Biochemist: The target is an AraC family transcriptional regulator from Enterobacteriaceae.

Target sequence: SPEAIKNSLAVAFLTKIIYQWICLMHAVGKKDPQRRQIEKLIATLHASLQQRWSVADMAATIPCSEAWLRRLFLRYTGKTPKEYYLNARLDLALSLLKQ

Starting antibody Fv: VH: EVQLVESGGGLVQPGGSLRLSCAASGFTIDDYLIHWVRQAPGKGLEWVGWIDPDSGETDYADSVKGRFTISADTSKNTAYLQMNSLRAEDTAVYYCARDAGYIDYWGQGTLVTVSS VL: DIQMTQSPSSLSASVGDRVTITCRASQDDSYFRAWYQQKPGKAPKLLIYSTDNRASGVPSRFSGSGSGTDFTLTISSLQPEDFATYYCQQEDEKTFTFGQGTKVEIK

Co-folded model of the target and the binder:
């Protein structure tokens, strides 16, 4: 029927658009995967600041060595992982005191 | 002020050894990678290796693996390059450099000449 | 190891010229890229890090760009103090590679 043909064309068109979006998102991620790894770790840290995190724990999530982790944190945040984490926890503690 | 000062360069015979020092001031080396980079006369820059002074982890260019060793003494805020089994092609100005996610500060360099 | 081919190896230019230096890596990766300036008898200085970020104190006439295997340093209006040798640098995981250098000379 004409309606069935029109619906199939709409599905094909949407499928093509969705595929193009996936390819674009993958290409953006390939631009700087190290930044993306650090940003993902930072998001995880902020979601669980009440938990204890060692630098070794942080490095294991990527995974990488502690030396490499420190280098990447300096590159993308200007702080070591230890300094970044302690500052984030301090900010949380200050925020809770104002409640 | 961030500063790196290399020392220990000089004339040495092929097969000899030499130890270079990289004294840091204005920052604590524990927090950064420290690189050694060399430049043969009239040539370009060649990466030699790095150390993380906090953990002692190192890595080296293939051209120097097994002959050169990078170490650090955090109590003296100093990194070292031990060069053994020196060859004529090791003749270069040797720089140390700080890495804060990218190499941002360099020392003035120290000349090593390997010649009979 | 990543191979870096820097071109041209030298160039002559006049004050005010637009200068472009190209660096090509042997592999397409997304690792860090940097550019350094070196004057005779001096240590290198950082100009550009992370492909297109100017280091502190670097004049705005310097810019970096590129993606994939091809990266460029551009000096939009060459000044007398810009006559120097320029090096690109790339890292691959834990190893570091410099280009062979481009000497920029006064015409």
């Amino acid at each position: 029927s004409p309606e069935a043909i029109k619906n199939s064309l709409a599905v094909a068109f949407l499928t093509k658009i969705i595929y193009q979006w996936i390819c674009l998102m993958h290409a953006v991620g390939k631009k700087d995967p190290q930044r993306r790894q650090i940003e993902k770790l930072i998001a995880t840290l902020h979601a669980s600041l009440q938990q204890r995190w060692s630098v070794a724990d942080m490095a294991a999530t990527i995974p990488c060595s502690e030396a490499w982790l420190r280098r990447l944190f300096l590159r993308y945040t200007g702080k070591t992982p230890k300094e970044y984490y302690l500052n984030a926890r301090l900010d949380l503690a200050l925020s809770l005191l104002k409640q | 002020e961030v500063q790196l000062v290399e020392s220990g360069g000089g004339l040495v015979q092929p097969g000899g050894s030499l130890r270079l020092s990289c004294a840091a001031s204005g920052f604590t080396i524990d927090d950064y990678l420290i690189h050694w980079v060399r430049q043969a006369p009239g040539k370009g820059l060649e990466w030699v290796g790095w150390i993380d002074p906090d953990s002692g982890e190192t890595d080296y260019a293939d051209s120097v693996k097994g002959r050169f060793t990078i170490s650090a003494d955090t109590s003296k805020n100093t990194a070292y390059l031990q060069m053994n089994s020196l060859r004529a092609e090791d003749t270069a100005v040797y720089y140390c450099a700080r890495d804060a996610g990218y190499i941002d500060y360099w020392g003035q360099g120290t000349l090593v000449t390997v010649s009979s | 190891d990543i191979q870096m081919t820097q071109s041209p190896s030298s160039l002559s230019a006049s004050v005010g010229d637009r200068v472009t230096i190209t660096c090509r890596a042997s592999q397409d990766d997304s690792y860090f890229r940097a550019w350094y300036q070196q004057k005779p008898g001096k240590a290198p200085k950082l100009l550009i890090y992370s492909t297109d970020n100017r280091a502190s104190g670097v004049p705005s006439r310097f810019s970096g760009s590129g993606s994939g295997t091809d990266f460029t340093l551009t000096i939009s209006s060459l000044q007398p103090e810009d006559f120097a040798t320029y090096y690109c640098q790339q890292e691959d995981e834990k190893t570091f590679t410099f280009g062979q250098g481009t000497k920029v000379e006064i015409k």

All structures here are modeled, so every effect on binding is a prediction, not a measurement.

Numbering sequentially along the target, heavy chain (HC) and light chain (LC), what does HC D to Y at position 54 do?

Structural biologist: HC D54, in CDR-H2, rests against target R70. The mutation is predicted to be harmless but no improvement, so the parent sequence stays. Tyrosine keeps that packing, which may explain the tolerance, and HC E57 gains contact with target A67.

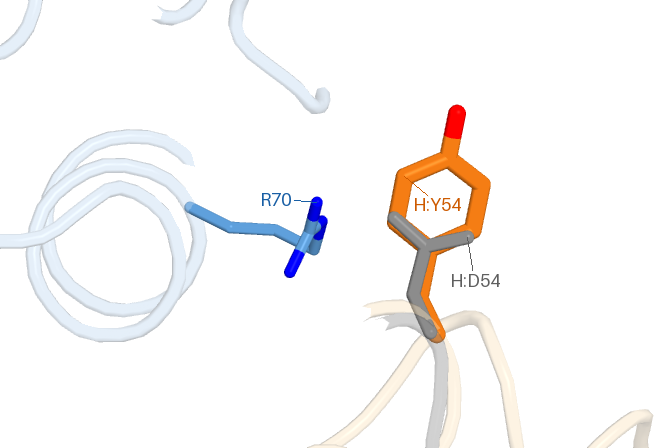
HC D to Y at position 54 beside target R70, with the old side chain gray, the new one orange and target residues blue. These views use one predicted model apiece and draw its polar contacts as dashes; the text counts only contacts that most of the models share.

Biochemist: What about LC F to Y at position 32?

Structural biologist: This CDR-L1 phenylalanine lies against target R75. Predicted affinity is about the same, and the variant is set aside. Tyrosine instead touches and hydrogen-bonds to target D32, perhaps an even trade.

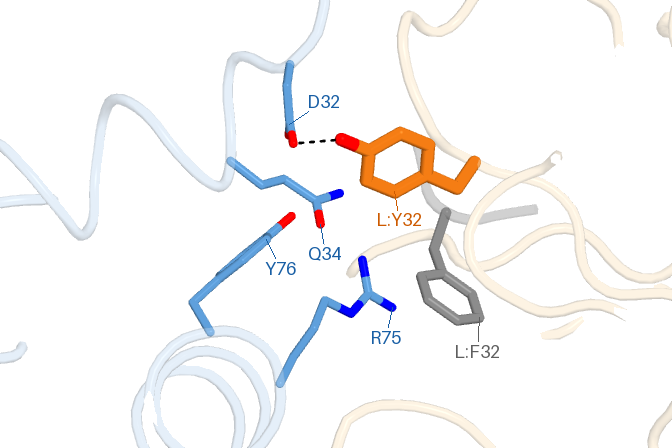
LC F to Y at position 32, with target D32, Q34, R75 and Y76.

Biochemist: And HC G to L at position 101?

Structural biologist: HC G101, in CDR-H3, hydrogen-bonds through its backbone to target R75. The variant is expected to be a far weaker binder. It has no reliable modeled placement, so I can only infer that leucine crowds the site or distorts the loop.

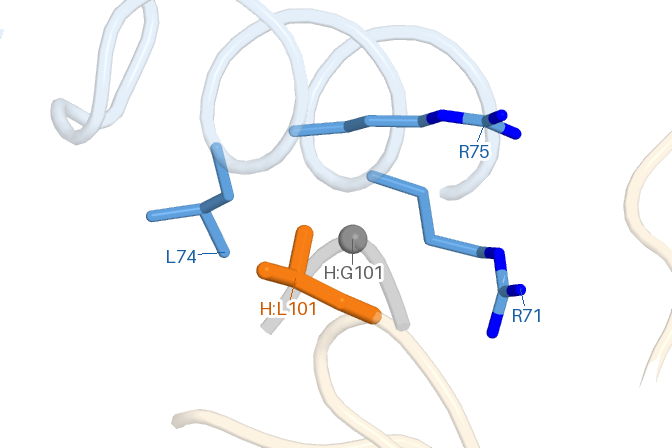
HC G to L at position 101, with target R71, L74 and R75.

Biochemist: Suppose HC G to D at position 101 comes with LC F to Y at position 32?

Structural biologist: Both original residues contact target R75. Together the mutations are predicted to be very harmful, leaving the binding geometry uncertain. Since the tyrosine alone is tolerated, aspartate is the likelier cause, even though its charge complements arginine.

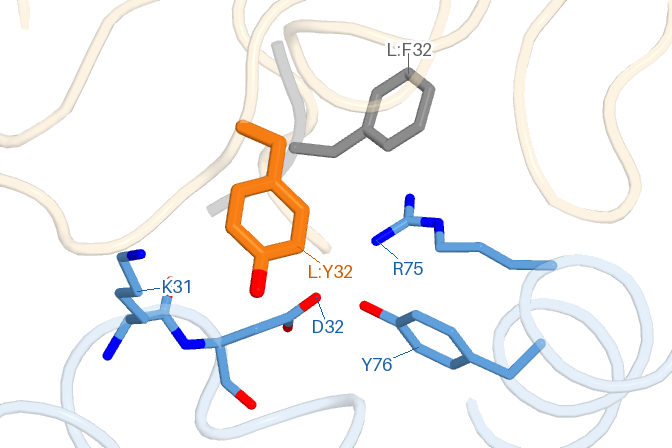
LC F to Y at position 32, with the variant laid onto the earlier design's pose, near target K31, D32, R75 and Y76.

Biochemist: What happens with HC A to P at position 100?

Structural biologist: This CDR-H3 alanine only grazes target L74 and R75. Predicted affinity is essentially unchanged, so alanine stays. Proline brushes those residues and target R71, while HC W50 gains packing against target W68. The loop apparently accepts a constrained backbone here.

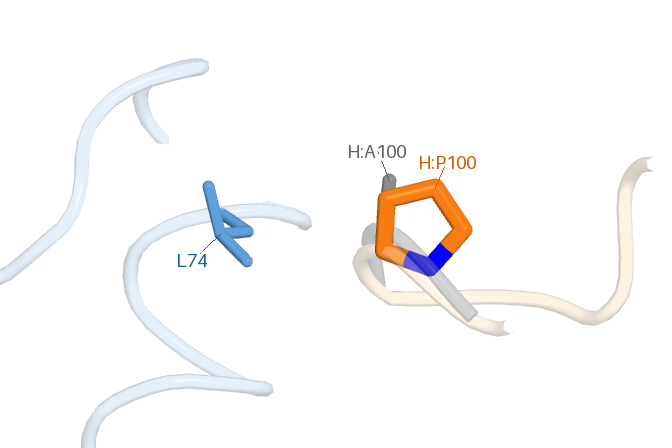
HC A to P at position 100, with target L74.

Biochemist: And next door, HC G to P at position 101?

Structural biologist: That replaces the glycine whose backbone bonds to target R75. Predicted affinity is far lower, and no dependable arrangement emerges. Proline may forbid the backbone shape that the bond requires.

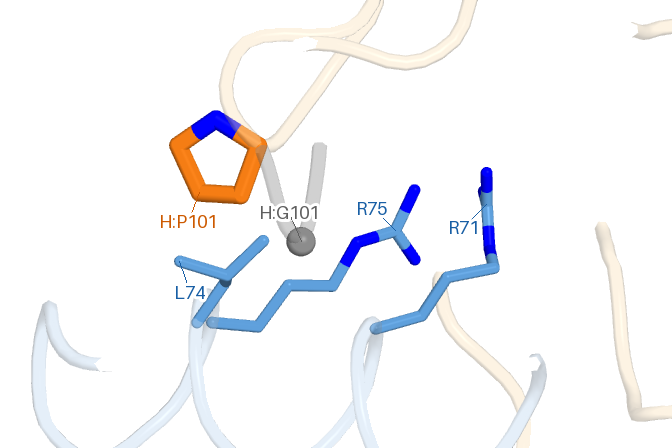
HC G to P at position 101, with target R71, L74 and R75.

Biochemist: How does HC G to S at position 101 fare?

Structural biologist: The starting point is the same backbone bond to target R75. Serine is also predicted to be very harmful, with no trustworthy contacts to inspect. Since even a small side chain fares badly, the position probably needs glycine's unusual backbone angles or its close approach to the target.

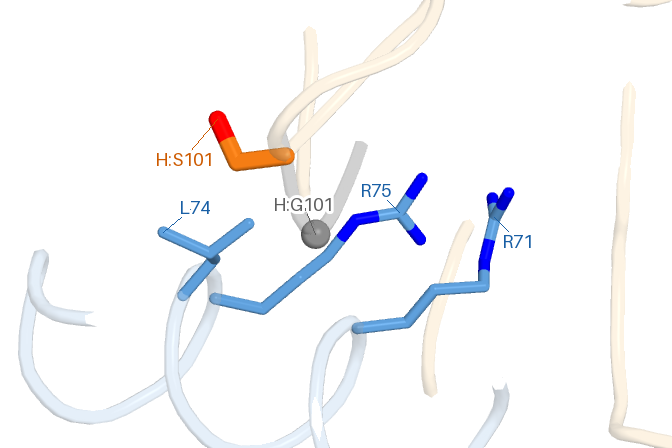
HC G to S at position 101, with target R71, L74 and R75.

Biochemist: What of LC F to E at position 32?

Structural biologist: The parent's ring leans on target R75. Glutamate is predicted to be harmless, though it is not adopted. It sits near the like charge of target D32, so the contacts do not readily explain the tolerance.

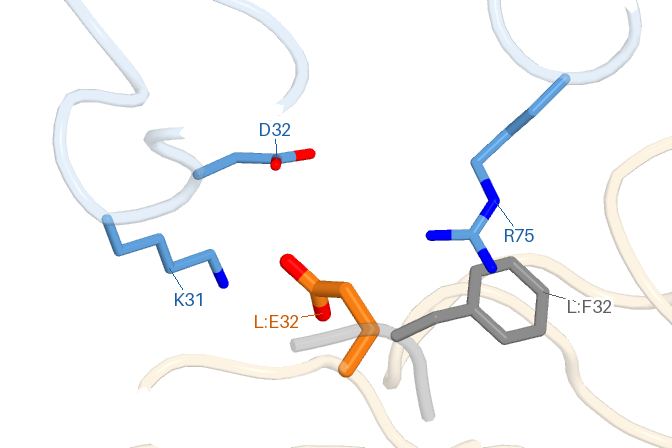
LC F to E at position 32, with target K31, D32 and R75.

Biochemist: And LC E to D at position 91?

Structural biologist: LC E91, in CDR-L3, forms salt bridges with target R71 and R75. The mutation is predicted to be helpful, and this variant becomes the parent sequence. Aspartate keeps both bridges, while LC F96 loses its packing against target R71. The shorter acid may hold the arginines with less loss of flexibility on binding.

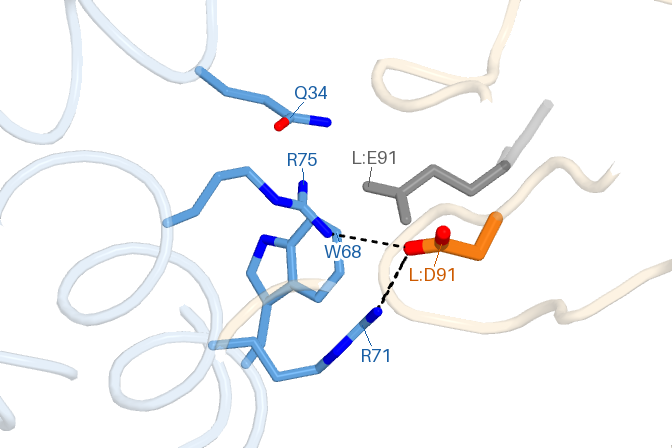
LC E to D at position 91, with target Q34, W68, R71 and R75.

Biochemist: From that parent, what does LC F to I at position 96 do?

Structural biologist: This CDR-L3 phenylalanine now only skims target R71. The variant is expected to be a weaker binder. Isoleucine makes similarly faint contact, but LC E93 loses a hydrogen bond to target S65. Perhaps the ring helps by supporting the loop.

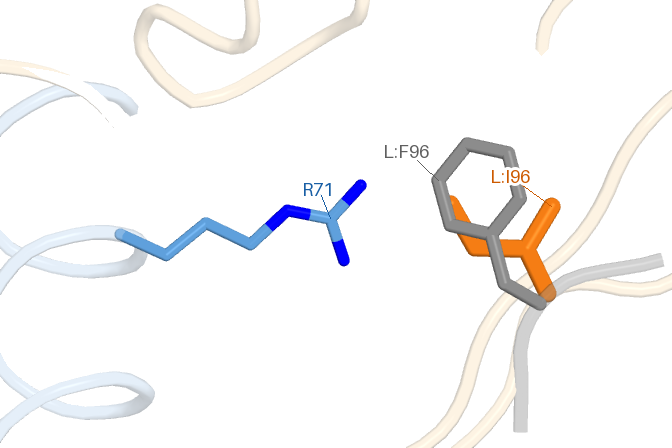
LC F to I at position 96, with target R71.

Biochemist: How about LC D to L at position 92 with LC E to T at position 93?

Structural biologist: In CDR-L3, LC D92 lightly touches target W68 and R71, while LC E93 packs against target C64 and W68 and hydrogen-bonds to the side chain and backbone of target S65. Predicted affinity hardly moves, and the parent sequence stands.

Leucine nestles against target Q34, W68, L72 and R75, while threonine just brushes target W68 and R71. New hydrogen bonds join HC E57 to target S65 and the HC G101 backbone to target R71. However, LC D91 loses its bridge to target R71, LC F32 stops packing against target R75, and HC D54 nears the like charge of target E66. Gains and losses plausibly cancel.

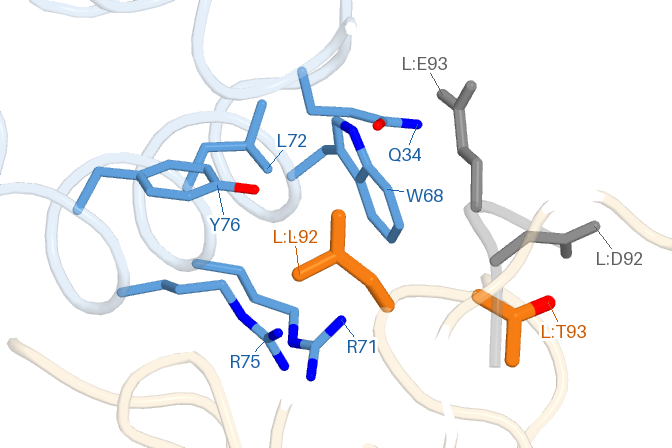
LC D to L at position 92 and E to T at position 93, with the old binder laid onto the new pose, near target Q34, W68, R71, L72, R75 and Y76.

Biochemist: What follows from HC E to D at position 57?

Structural biologist: This CDR-H2 glutamate makes glancing contact with target S65, E66 and A67. Shortening it is predicted to be harmful. Aspartate has no consistent target contact, although the HC D30 backbone gains a hydrogen bond to target R70. Glutamate's extra reach seems to matter here.

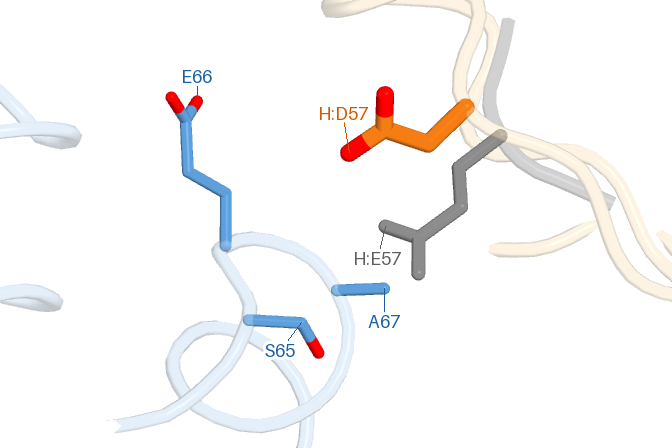
HC E to D at position 57, with target S65, E66 and A67.

Biochemist: And HC D to N at position 99 with LC D to E at position 92?

Structural biologist: HC D99, in CDR-H3, packs against target R71 and forms a salt bridge with it, while LC D92 grazes target W68 and R71. This variant is expected to be a much weaker binder and cannot be placed reliably. Losing the charge facing target R71 is a plausible cause, but neither mutation is seen alone.

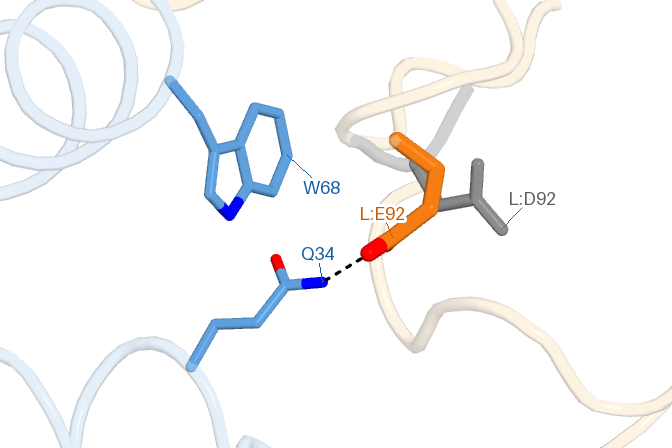
LC D to E at position 92, with target Q34 and W68.

Biochemist: What about HC L to W at position 33?

Structural biologist: This CDR-H1 leucine sits against target A67 and R71. Predicted affinity is higher, making this the new parent sequence. Tryptophan retains both contacts, reaches target W68 and hydrogen-bonds to the backbone of target A67. Its broad ring and NH donor probably suit this helical surface. Meanwhile, HC E57 gains a hydrogen bond to target S65, while LC E93 loses one there, along with its packing against target C64.

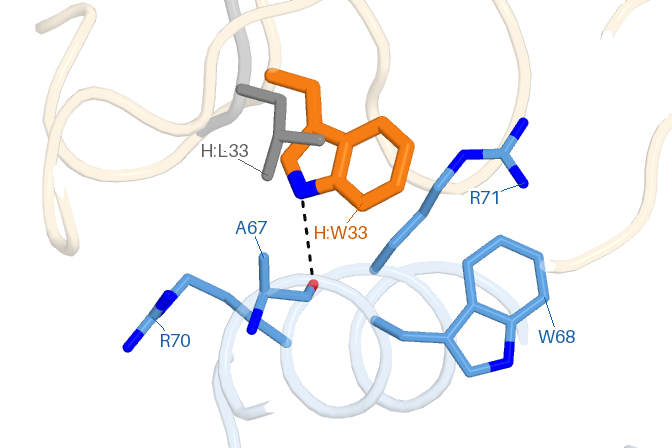
HC L to W at position 33, with target A67, W68, R70 and R71.

Biochemist: And LC D to M at position 92?

Structural biologist: The aspartate now makes marginal contact with target Q34 and W68. Methionine is predicted to be harmless, with no gain to carry forward. It finds no lasting target contact, and HC W50 loses its packing against target A67. The position seems to contribute little in this parent.

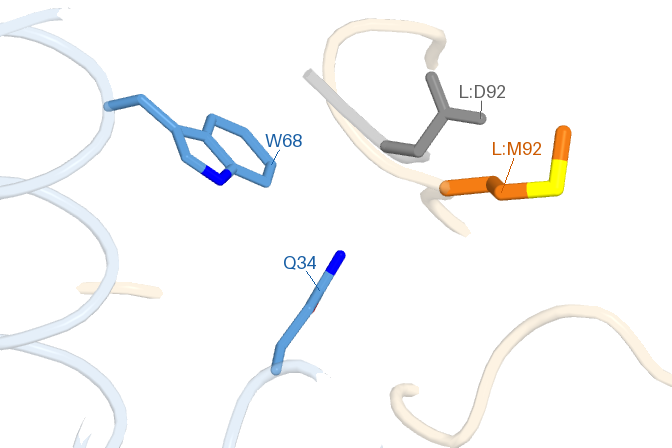
LC D to M at position 92, with target Q34 and W68.

Biochemist: What does HC W to T at position 33 do?

Structural biologist: Tryptophan covers target A67, W68 and R71 and bonds to the target A67 backbone. With threonine, predicted affinity is lower, so tryptophan stays. Threonine scarcely reaches target R71, and HC E57 loses its bond to target S65. LC F32 gains packing against target Q34, W68 and L72, apparently too little to replace the large ring.

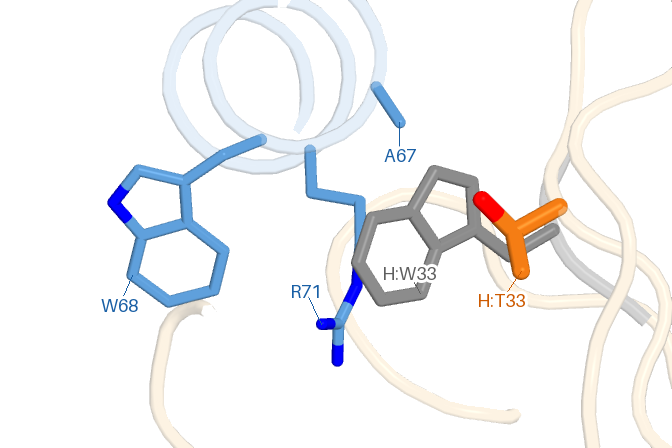
HC W to T at position 33, with target A67, W68 and R71.

Biochemist: How about LC F to Y at position 32 with LC S to T at position 50?

Structural biologist: LC F32 rests on target R75, while LC S50, in CDR-L2, has no persistent target contact. The variant is expected to be a stronger binder and becomes the parent sequence. Tyrosine packs against target D32 and Q34, hydrogen-bonding to the former and to the backbone of the latter. Threonine skims target D32 and R75, and LC D92 gains a hydrogen bond to target Q34. This polar network may explain the gain, but tyrosine alone is neutral in an earlier parent and threonine is never isolated, so neither gets sole credit.

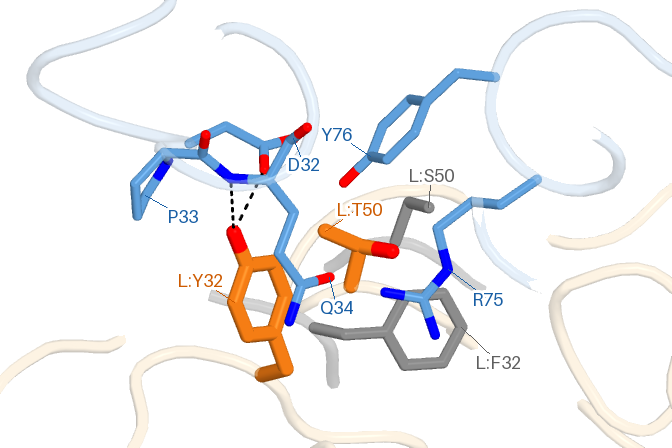
LC F to Y at position 32 and S to T at position 50, with target D32, P33, Q34, R75 and Y76.

Biochemist: Which design is best overall?

Structural biologist: That variant, whose predicted affinity is far higher than the starting antibody's, with a confidently modeled interface. It carries HC L to W at position 33, LC F to Y at position 32, LC S to T at position 50 and LC E to D at position 91.

Final sequence: VH: EVQLVESGGGLVQPGGSLRLSCAASGFTIDDYWIHWVRQAPGKGLEWVGWIDPDSGETDYADSVKGRFTISADTSKNTAYLQMNSLRAEDTAVYYCARDAGYIDYWGQGTLVTVSS VL: DIQMTQSPSSLSASVGDRVTITCRASQDDSYYRAWYQQKPGKAPKLLIYTTDNRASGVPSRFSGSGSGTDFTLTISSLQPEDFATYYCQQDDEKTFTFGQGTKVEIK

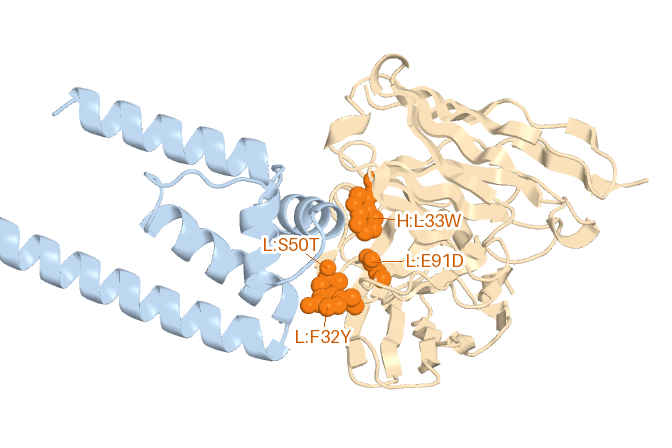
The whole final complex, with the target pale blue, the binder pale orange and side chains that differ from the start as orange spheres.

Biochemist: So what does this target want from a binder?

Structural biologist: The predictions favor acids facing its helical arginines: HC D52 and D54 at target R70, HC D99 at target R71, and LC D91, preferred over glutamate, bridging target R71 and R75. Of these, HC position 54 also tolerates tyrosine.

They favor aromatic packing alongside those charges, especially HC W33 over target A67, W68 and R71, with HC Y32 against target L74. Near target D32 and Q34, they prefer LC Y32 and T50 together, while LC position 92 appears fairly permissive.

Above all, they favor keeping glycine at HC position 101. They also argue against shrinking HC W33, shortening HC E57, replacing LC F96 with isoleucine and, less certainly, neutralizing HC D99.